# Fitting a nanobody to an ASCH domain

The surface that this nanobody covered on its target, an ASCH domain-containing protein from Pseudomonadota, combined helix, strand and loop, with hydrophobic side chains lying among charged ones. Every structure and binding outcome here was computed, and none was measured.

Target: MADELGQLVLAGIKCATAGSVWSYESSGKGVPKPGDLSVVTDANDIPLCIIETVQVDVMPFSAVSEEFAATEGEGDGSLDYWRKVHVDFFTRECESSGRRFSQDMLLACERFRVVYPREAGTRTA

Starting nanobody: EVQLVESGGGLVQAGGSLRLSCVASGIIDRLSARAWYRQPPGNERDWVATIIGDGTFYADSVKGRFTVSRDNAKNTLYLQMNSLEPEDTATYYCWDDGEEIWGQGTLVTVSS

Structure prediction before any mutation:
């Protein structure tokens, strides 16, 4: 799973990600901000690329749009797929932390671009 | 026990302004995300605004008209509401993400 998502980022298919606001807060790092740089790694922690956060929107789970789901680029890129996998993900995350999944829970919806290596993150026509 | 108490709601004419306050009592993480939600009569609760650290975020319907802020010395969250319209009529609730608690709500009615 981690290897697949990293390859989608390198291919320019995955250009966004969503995380719960409380998980960012509990990690001590806070919600991503435009200009932040992050290293994307494979399942063995080998660096694949560097991404730059371009935009962060905070919204409830229920408000995530078809356009954002397509930008995140997972599965078939649909909102239905996005909701299915993210209900499962956030439910497990909430259970491990003593919280409860809710359609109202706040997500940080981050859009990013690959900034290194220069060739990565660009879809071939 | 931590409690959130909203105040500042009332009746206001369209185009007017109100400032809502939400006072937190008890020991609370001053850096946790705080948010305003609203529940229009007969409808589901909608997210309005969130403050996280120095960052502020707004629903599209209120962006440019509402400003969320906080005064950590007073454990108080504010919502400055300008250019109010009848569709802003709702009970407004304060939410603390760290404690997962809601306030009791304060009613805002905007007349045309």
């Amino acid at each position: 799973m981690a290897d697949e998502l990293g390859q989608l980022v390198l291919a320019g298919i995955k250009c966004a990600t969503a995380g719960s606001v409380w998980s960012y807060e509990s990690s001590g790092k806070g919600v991503p901000k435009p200009g932040d740089l992050s290293v994307v790694t494979d399942a063995n922690d080998i660096p694949l690329c560097i991404i730059e956060t371009v935009q962060v929107d905070v919204m409830p789970f229920s408000a995530v749009s078809e356009e954002f789901a397509a930008t995140e680029g997972e599965g078939d890129g649909s909102l239905d797929y996005w909701r299915k996998v993210h209900v499962d993900f956030f439910t497990r995350e909430c259970e491990s932390s003593g919280r409860r999944f809710s359609q109202d829970m706040l997500l940080a919806c981050e859009r990013f671009r690959v900034v290194y290596p220069r060739e990565a993150g660009t879809r071939t026509a | 026990e931590v409690q959130l108490v909203e105040s500042g709601g009332g009746l206001v004419q369209a185009g007017g302004s109100l400032r809502l306050s939400c006072v937190a009592s008890g020991i609370i993480d001053r850096l946790s995300a705080r948010a305003w939600y609203r529940q229009p009569p007969g409808n589901e609760r909608d997210w309005v605004a969130t403050i996280i650290g120095d960052g502020t975020f707004y629903a599209d319907s209120v962006k440019g008209r509402f400003t969320v802020s906080r005064d950590n010395a007073k454990n108080t969250l504010y919502l400055q509401m300008n250019s109010l319209e009848p569709e802003d009529t709702a009970t407004y609730y304060c939410w603390d993400d760290g404690e997962e608690i809601w306030g009791q709500g304060t009613l805002v009615t905007v007349s045309s």

Numbering runs sequentially along each chain and follows no antibody scheme. At the start, the binder's CDR1 met the target's helical Glu25, while CDR2 lay against target Val21, Val31, Val58 and Leu106. CDR3 reached the target's loop residue Arg99, and the framework touched target Asp104 and the strand around Met59. Each step made swaps in the baseline, the best binder so far.

## Step 1

Ser32 to Arg in CDR1 came with Asp97 to Asn in CDR3. The serine had grazed target Glu25; the aspartate had sat near that like charge while bonding to target Arg99.

Against the baseline, the pair was predicted to be far better and was kept. Arg32 still only grazed the target, but Asn97 packed against and hydrogen-bonded to target Trp22 and Leu106. Relief of charge repulsion may have helped, although neither swap was tested alone.

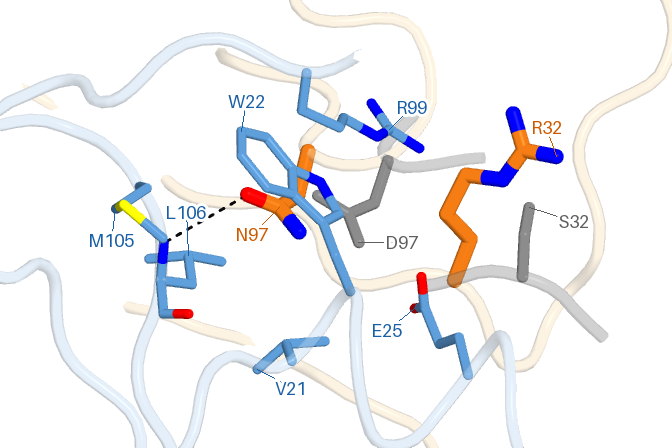
Asp97 to Asn and Ser32 to Arg near target Trp22, Glu25 and Leu106, with old side chains gray, new ones orange and target residues blue. Here and below, any dashes link polar atoms that lie close in one sampled model; only those that persist from model to model count as bonds in the text.

## Step 2

CDR2 took Thr50 to Gly, Ile52 to Lys and Phe57 to Arg. All three old residues had touched target Val58, with Thr50 also bonding to its backbone.

Compared with the baseline, this binder showed a large loss of predicted affinity and was dropped. It could not be placed reliably, perhaps because glycine and two charges suited the hydrophobic valine poorly.

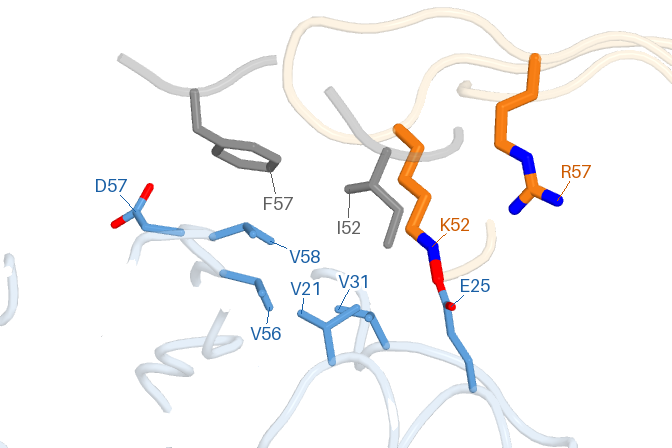
Ile52 to Lys and Phe57 to Arg near target Val31, Asp57 and Val58.

## Step 3

The swaps were Phe57 to Leu, Asn97 to Trp and Gly98 to Glu. Phe57 had covered target Asp57 and Val58, Asn97 had held target Trp22 and Leu106, and the Gly98 backbone had bonded to target Arg99.

The combination sharply reduced modelled affinity and was discarded. No dependable pose emerged, so contacts could not explain the loss.

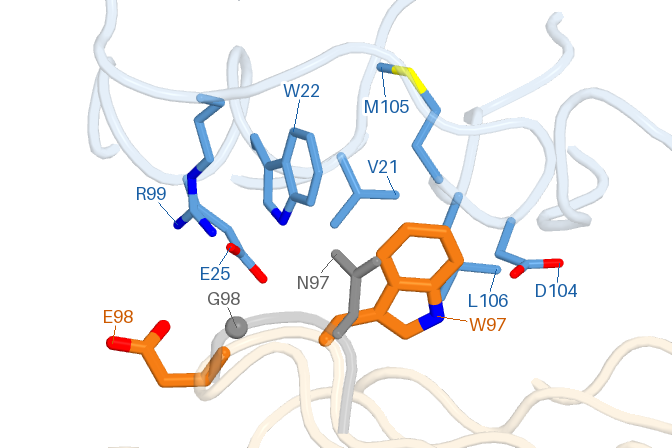
Asn97 to Trp and Gly98 to Glu, laid onto the baseline pose near target Trp22, Arg99 and Leu106.

## Step 4

Leu31 to Asn changed a CDR1 residue that had only brushed target Glu25.

The prediction came out better than the baseline, and the swap was carried forward. Asn31 made no lasting target contact, leaving the gain unexplained.

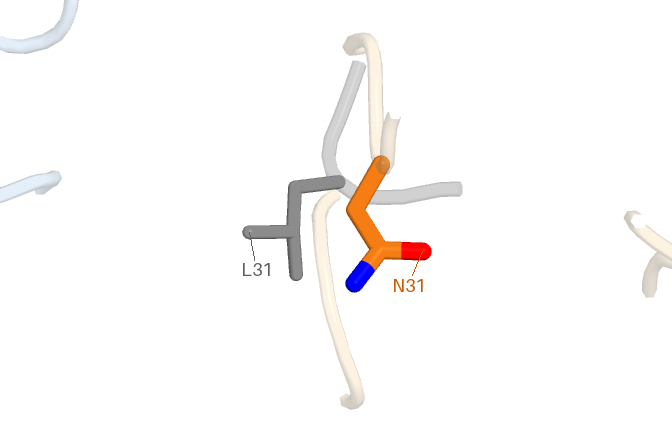
Leu31 to Asn, with no target residue close enough to draw.

## Step 5

Arg32 to Ser came with Ile52 to Tyr and, in CDR3, Trp95 to His. Ile52 had rested on target Val58, while Arg32 had skimmed target Glu25, and Trp95 target Asp104 and Leu106.

This binder showed a predicted gain in affinity and became the baseline. Tyr52 packed against target Val21, Glu25 and Val31 and hydrogen-bonded to the glutamate, while Ser32 and His95 made little or no contact. A ring with a polar tip plausibly suited this mixed patch, though the step did not isolate it.

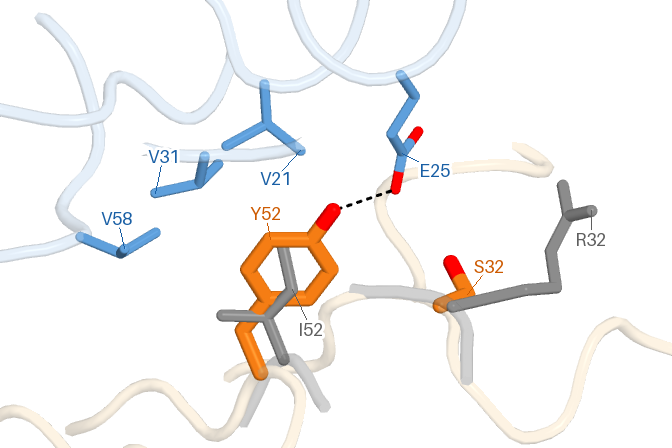
Ile52 to Tyr and Arg32 to Ser near target Val21, Glu25 and Val31.

## Step 6

Tyr52 to Ala removed the ring lying against target Val21, Glu25 and Val31.

The swap was strongly affinity-reducing in the model, so tyrosine stayed. Ala52 touched only target Val58, and binder Thr50 and Asn97 lost hydrogen bonds to the target's backbone. Although other bonds formed, the ring had apparently both filled its patch and steadied the wider interface.

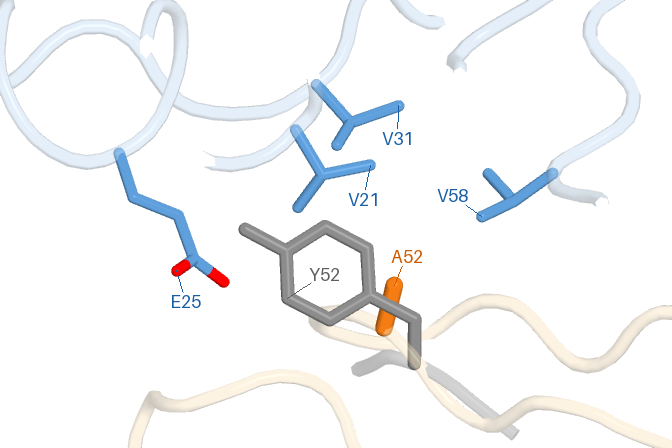
Tyr52 to Ala near target Val21, Glu25, Val31 and Val58.

## Step 7

Phe57 to Tyr joined His95 to Trp and Asn97 to Asp. Phe57 had lain on target Asp57 and Val58, His95 had grazed target Asp104, and Asn97 had engaged target Trp22 and Leu106.

The trio was computed to be worse than the baseline and was set aside. Tyr57 kept the old contacts and Trp95 reached target Leu106, but binder Asp97 and Glu100 both turned from target Trp22 toward Arg99. Losing that tryptophan contact may have mattered.

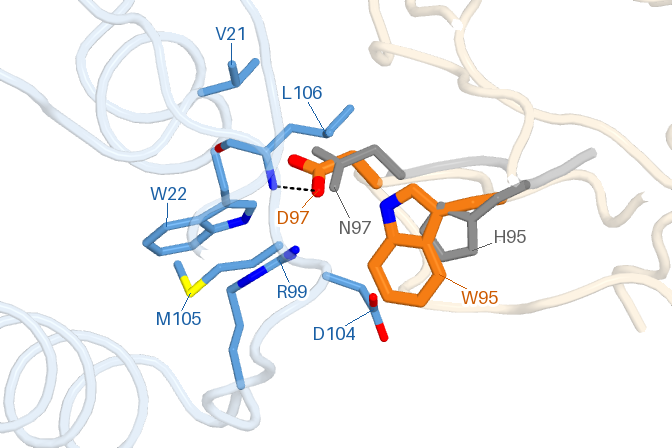
Asn97 to Asp and His95 to Trp near target Trp22, Arg99 and Leu106.

## Step 8

The swaps were Thr50 to Phe, Phe57 to Tyr and Gly98 to Tyr. Thr50 had hydrogen-bonded to target Val58, Phe57 had covered that valine and target Asp57, and Gly98 had bonded to target Arg99.

Relative to the baseline, the binder showed a large predicted loss of affinity and was dropped. Tyr98 added contact with target Glu25, but Tyr52 lost its bond there. Phe50 moved to target Leu106 and lacked the hydroxyl for bonding to the strand, one possible cause.

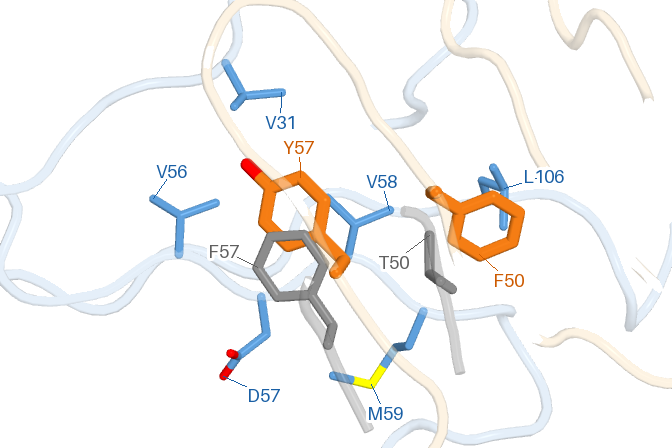
Phe57 to Tyr and Thr50 to Phe near target Asp57, Val58 and Leu106.

## Step 9

Gly98 to Asp added a side chain where the CDR3 backbone had bonded to target Arg99.

The change was predicted to be affinity-neutral, and glycine stayed. Asp98 came near the like charge of target Glu25 but kept the backbone bond, which presumably did not require glycine.

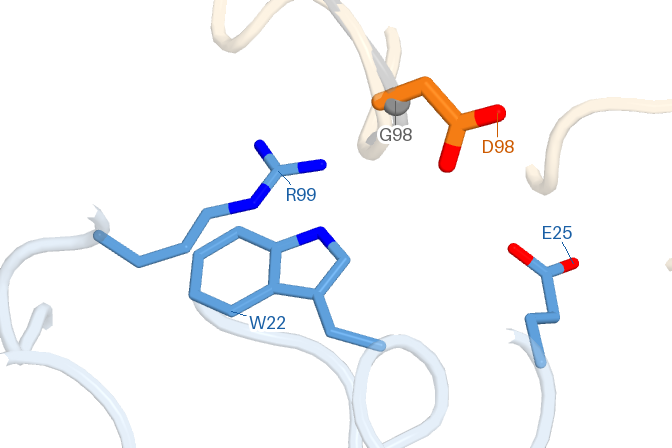
Gly98 to Asp near target Trp22, Glu25 and Arg99.

## Step 10

Ala33 to Ser in CDR1 accompanied Phe57 to Tyr and Asn97 to Arg. Ala33 had brushed target Leu106, Phe57 had covered target Asp57 and Val58, and Asn97 had held target Trp22 and Leu106.

Against the baseline, the prediction was worse, and nothing was kept. Arg97 formed a salt bridge with target Glu25 but left Trp22, while framework Tyr37 and Arg45 lost their bonds to target Asp104. The new charge pair seemingly could not offset those losses.

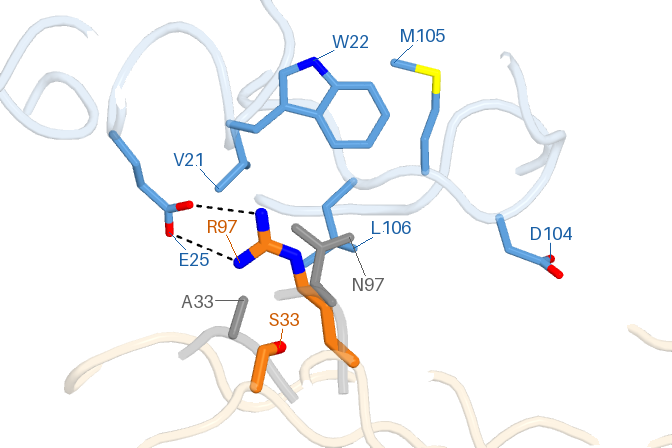
Asn97 to Arg and Ala33 to Ser near target Trp22, Glu25 and Leu106.

## Step 11

Ala33 to Ser was paired with Tyr52 to Val. The alanine had grazed target Leu106, and the tyrosine had spanned target Val21, Glu25 and Val31.

This binder showed much lower computed affinity than the baseline and was discarded. Ser33 bonded to target Glu25, but Val52 reached only target Val31. As with alanine, a short nonpolar side chain probably could not replace the ring.

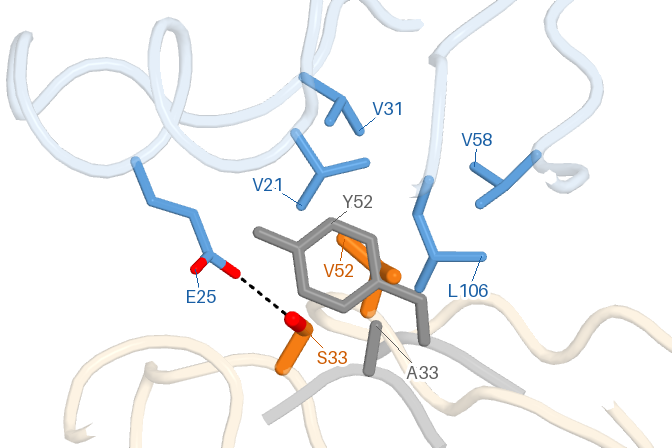
Tyr52 to Val and Ala33 to Ser near target Val21, Glu25 and Val31.

## Step 12

Tyr52 to Arg came with Asn97 to His. Tyr52 had occupied the patch around target Glu25, and Asn97 had bonded to target Trp22 and Leu106.

The pair greatly reduced predicted affinity and was dropped. Arg52 kept the valine contacts and formed a salt bridge with target Glu25, whereas His97 retained only packing against target Leu106. Bonds to target Val58 and Asp104 also vanished, and either swap could have been responsible.

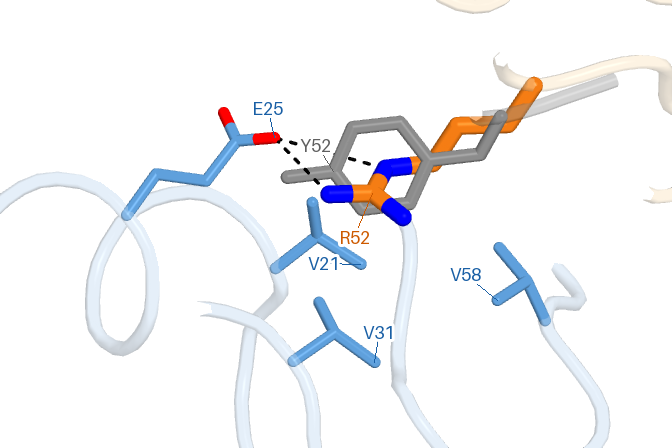
Tyr52 to Arg near target Val21, Glu25 and Val31.

## Step 13

Asn97 to Val, alone, replaced the residue bonded to target Trp22 and Leu106.

The variant was modelled as far worse than the baseline, so asparagine stayed. Val97 touched target Leu106 but made neither hydrogen bond, and binder Tyr37 and Thr50 lost theirs too. The small amide had probably helped align the whole binding face.

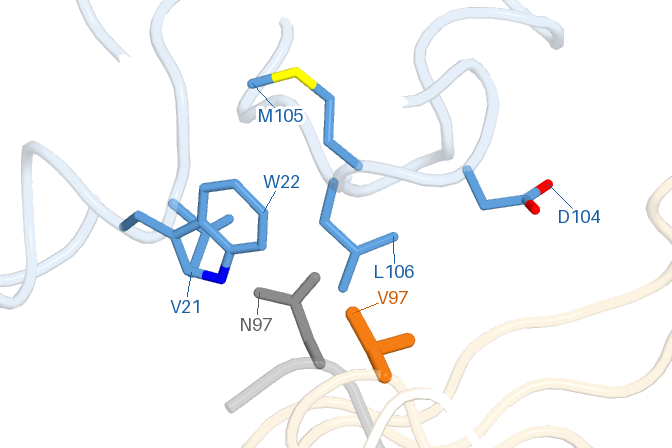
Asn97 to Val near target Trp22, Asp104 and Leu106.

## Step 14

Phe57 to Met put a flexible chain where a CDR2 ring had covered target Asp57 and Val58.

Compared with the baseline, the binder lost predicted affinity and was set aside. Met57 touched only the aspartate, suggesting that contact with the valine mattered.

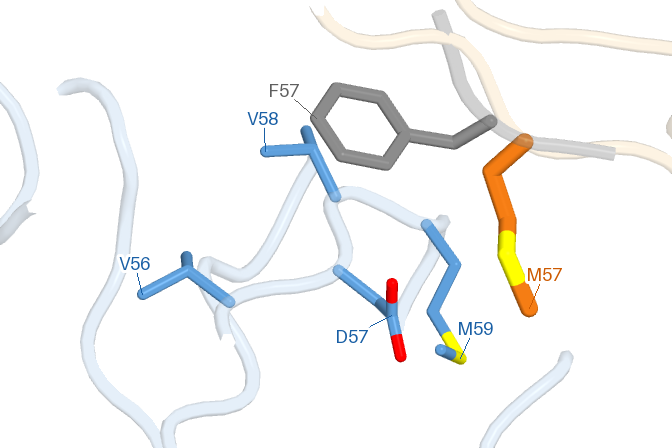
Phe57 to Met near target Asp57 and Val58.

## Step 15

Phe57 to Trp enlarged the ring resting on target Asp57 and Val58.

The swap was affinity-neutral in the model and was not adopted. Trp57 kept both contacts and hydrogen-bonded to the backbone of target Val56, a bond that perhaps only repaid the cost of displacing water.

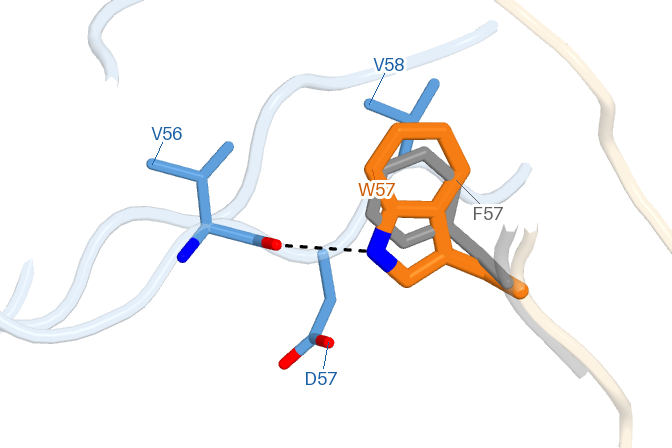
Phe57 to Trp near target Val56, Asp57 and Val58.

## Step 16

Tyr52 to His shrank the ring that had met target Val21, Glu25 and Val31.

The prediction was about equivalent to the baseline, and tyrosine remained. His52 kept the hydrogen bond to target Glu25 and the packing against target Val31, so a smaller polar ring appeared sufficient.

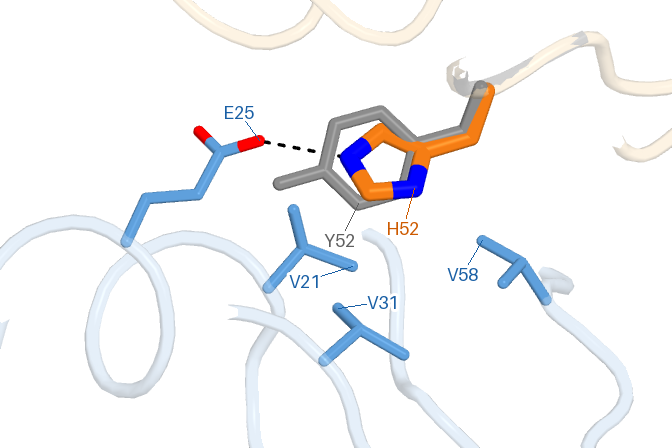
Tyr52 to His near target Val21, Glu25 and Val31.

## Step 17

Phe57 to Tyr, now alone, added a hydroxyl to the ring on target Asp57 and Val58.

The binder showed essentially no change in predicted affinity, and the baseline stood. The contacts were the same, suggesting that the losses in steps 7, 8 and 10 arose from the accompanying swaps.

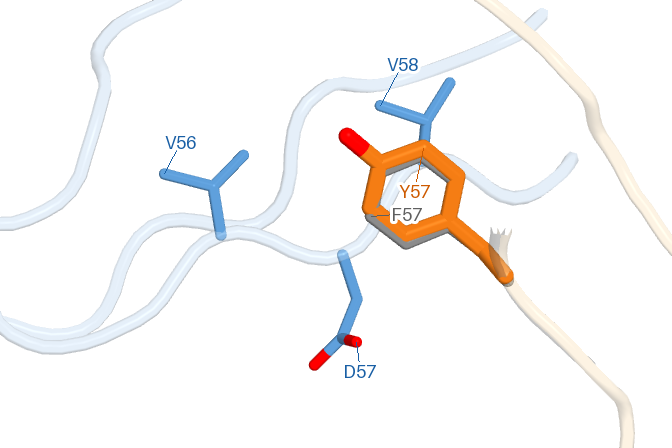
Phe57 to Tyr near target Asp57 and Val58.

## Step 18

Tyr52 to Gly and Asn97 to Ser came with Glu100 to Tyr in CDR3. Tyr52 had bonded to target Glu25 and Asn97 to target Trp22 and Leu106; Glu100 had touched that tryptophan and paired with target Arg99.

The combination severely reduced expected affinity and was discarded. No reliable pose was found, plausibly because several anchors were removed together.

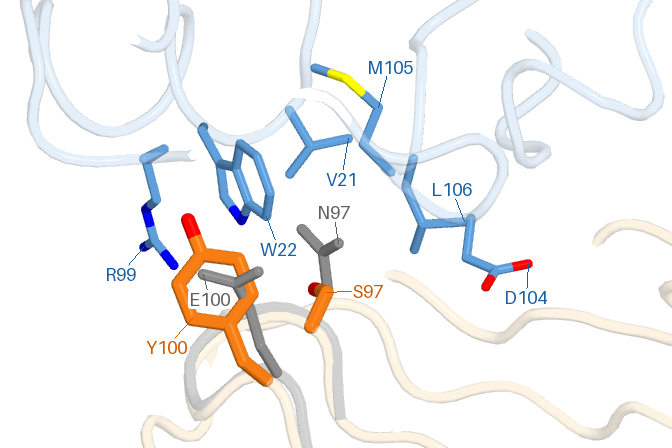
Asn97 to Ser and Glu100 to Tyr, laid onto the baseline pose near target Trp22, Arg99 and Leu106.

## Step 19

Phe57 to Ser exchanged the ring on target Asp57 and Val58 for a small polar side chain.

The variant was computed to be about level with the baseline, which stayed. Ser57 touched the aspartate and hydrogen-bonded to the valine's backbone. Unlike methionine, it still engaged both residues, which may have compensated for the missing ring.

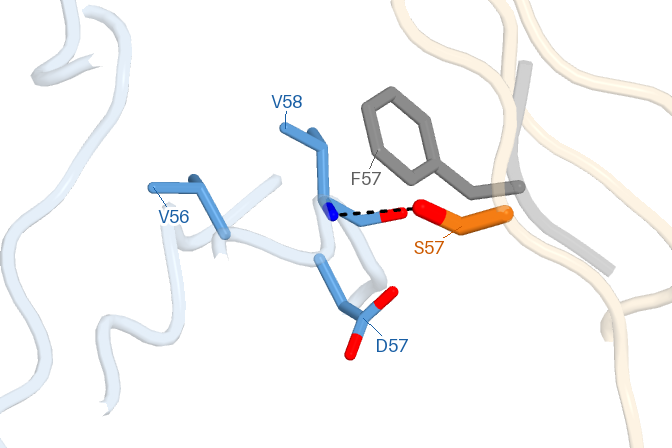
Phe57 to Ser near target Asp57 and Val58.

## What the target wants from a binder

The best design came from step 5 and was predicted to bind far better than the start. It carried Leu31 to Asn, Ile52 to Tyr, Trp95 to His and Asp97 to Asn, with position 32 back to serine.

Final nanobody: EVQLVESGGGLVQAGGSLRLSCVASGIIDRNSARAWYRQPPGNERDWVATIYGDGTFYADSVKGRFTVSRDNAKNTLYLQMNSLEPEDTATYYCHDNGEEIWGQGTLVTVSS

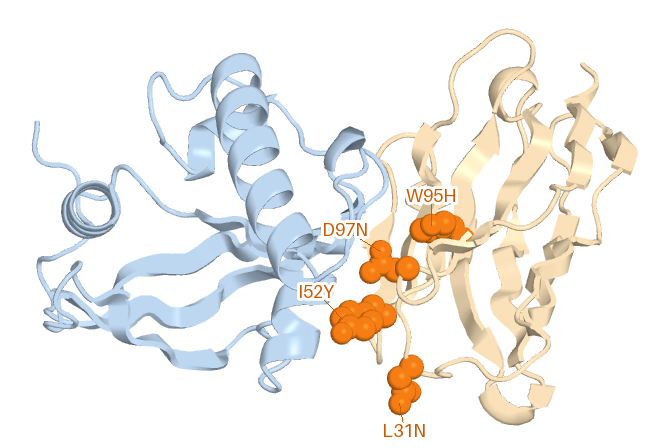
The final complex, with the target pale blue, the binder pale orange and side chains that differ from the start as orange spheres.

The predictions favored a small neutral amide at binder position 97, engaging target Trp22 and Leu106, and a hydrogen-bonding ring, Tyr or His, at position 52 against target Glu25 and Val31. Binder position 57 accepted Phe, Tyr, Trp or Ser, all of which reached both Asp57 and Val58 on the target.

Around these, binder Thr50 bonded to the target strand, Trp47 covered target Met59, Pro60 and Ala63, and Gly98 and Glu100 held target Arg99. Framework Tyr37, Arg45 and Trp102 gathered around target Asp104. These supporting roles rested mainly on modelled contacts.

The predictions argued against short nonpolar side chains at binder positions 52 and 97, methionine at 57, and the combinations that removed Thr50 or Asn97. They favored preserving the hydrogen bonds to the target's backbone over trading them for a new salt bridge to its Glu25.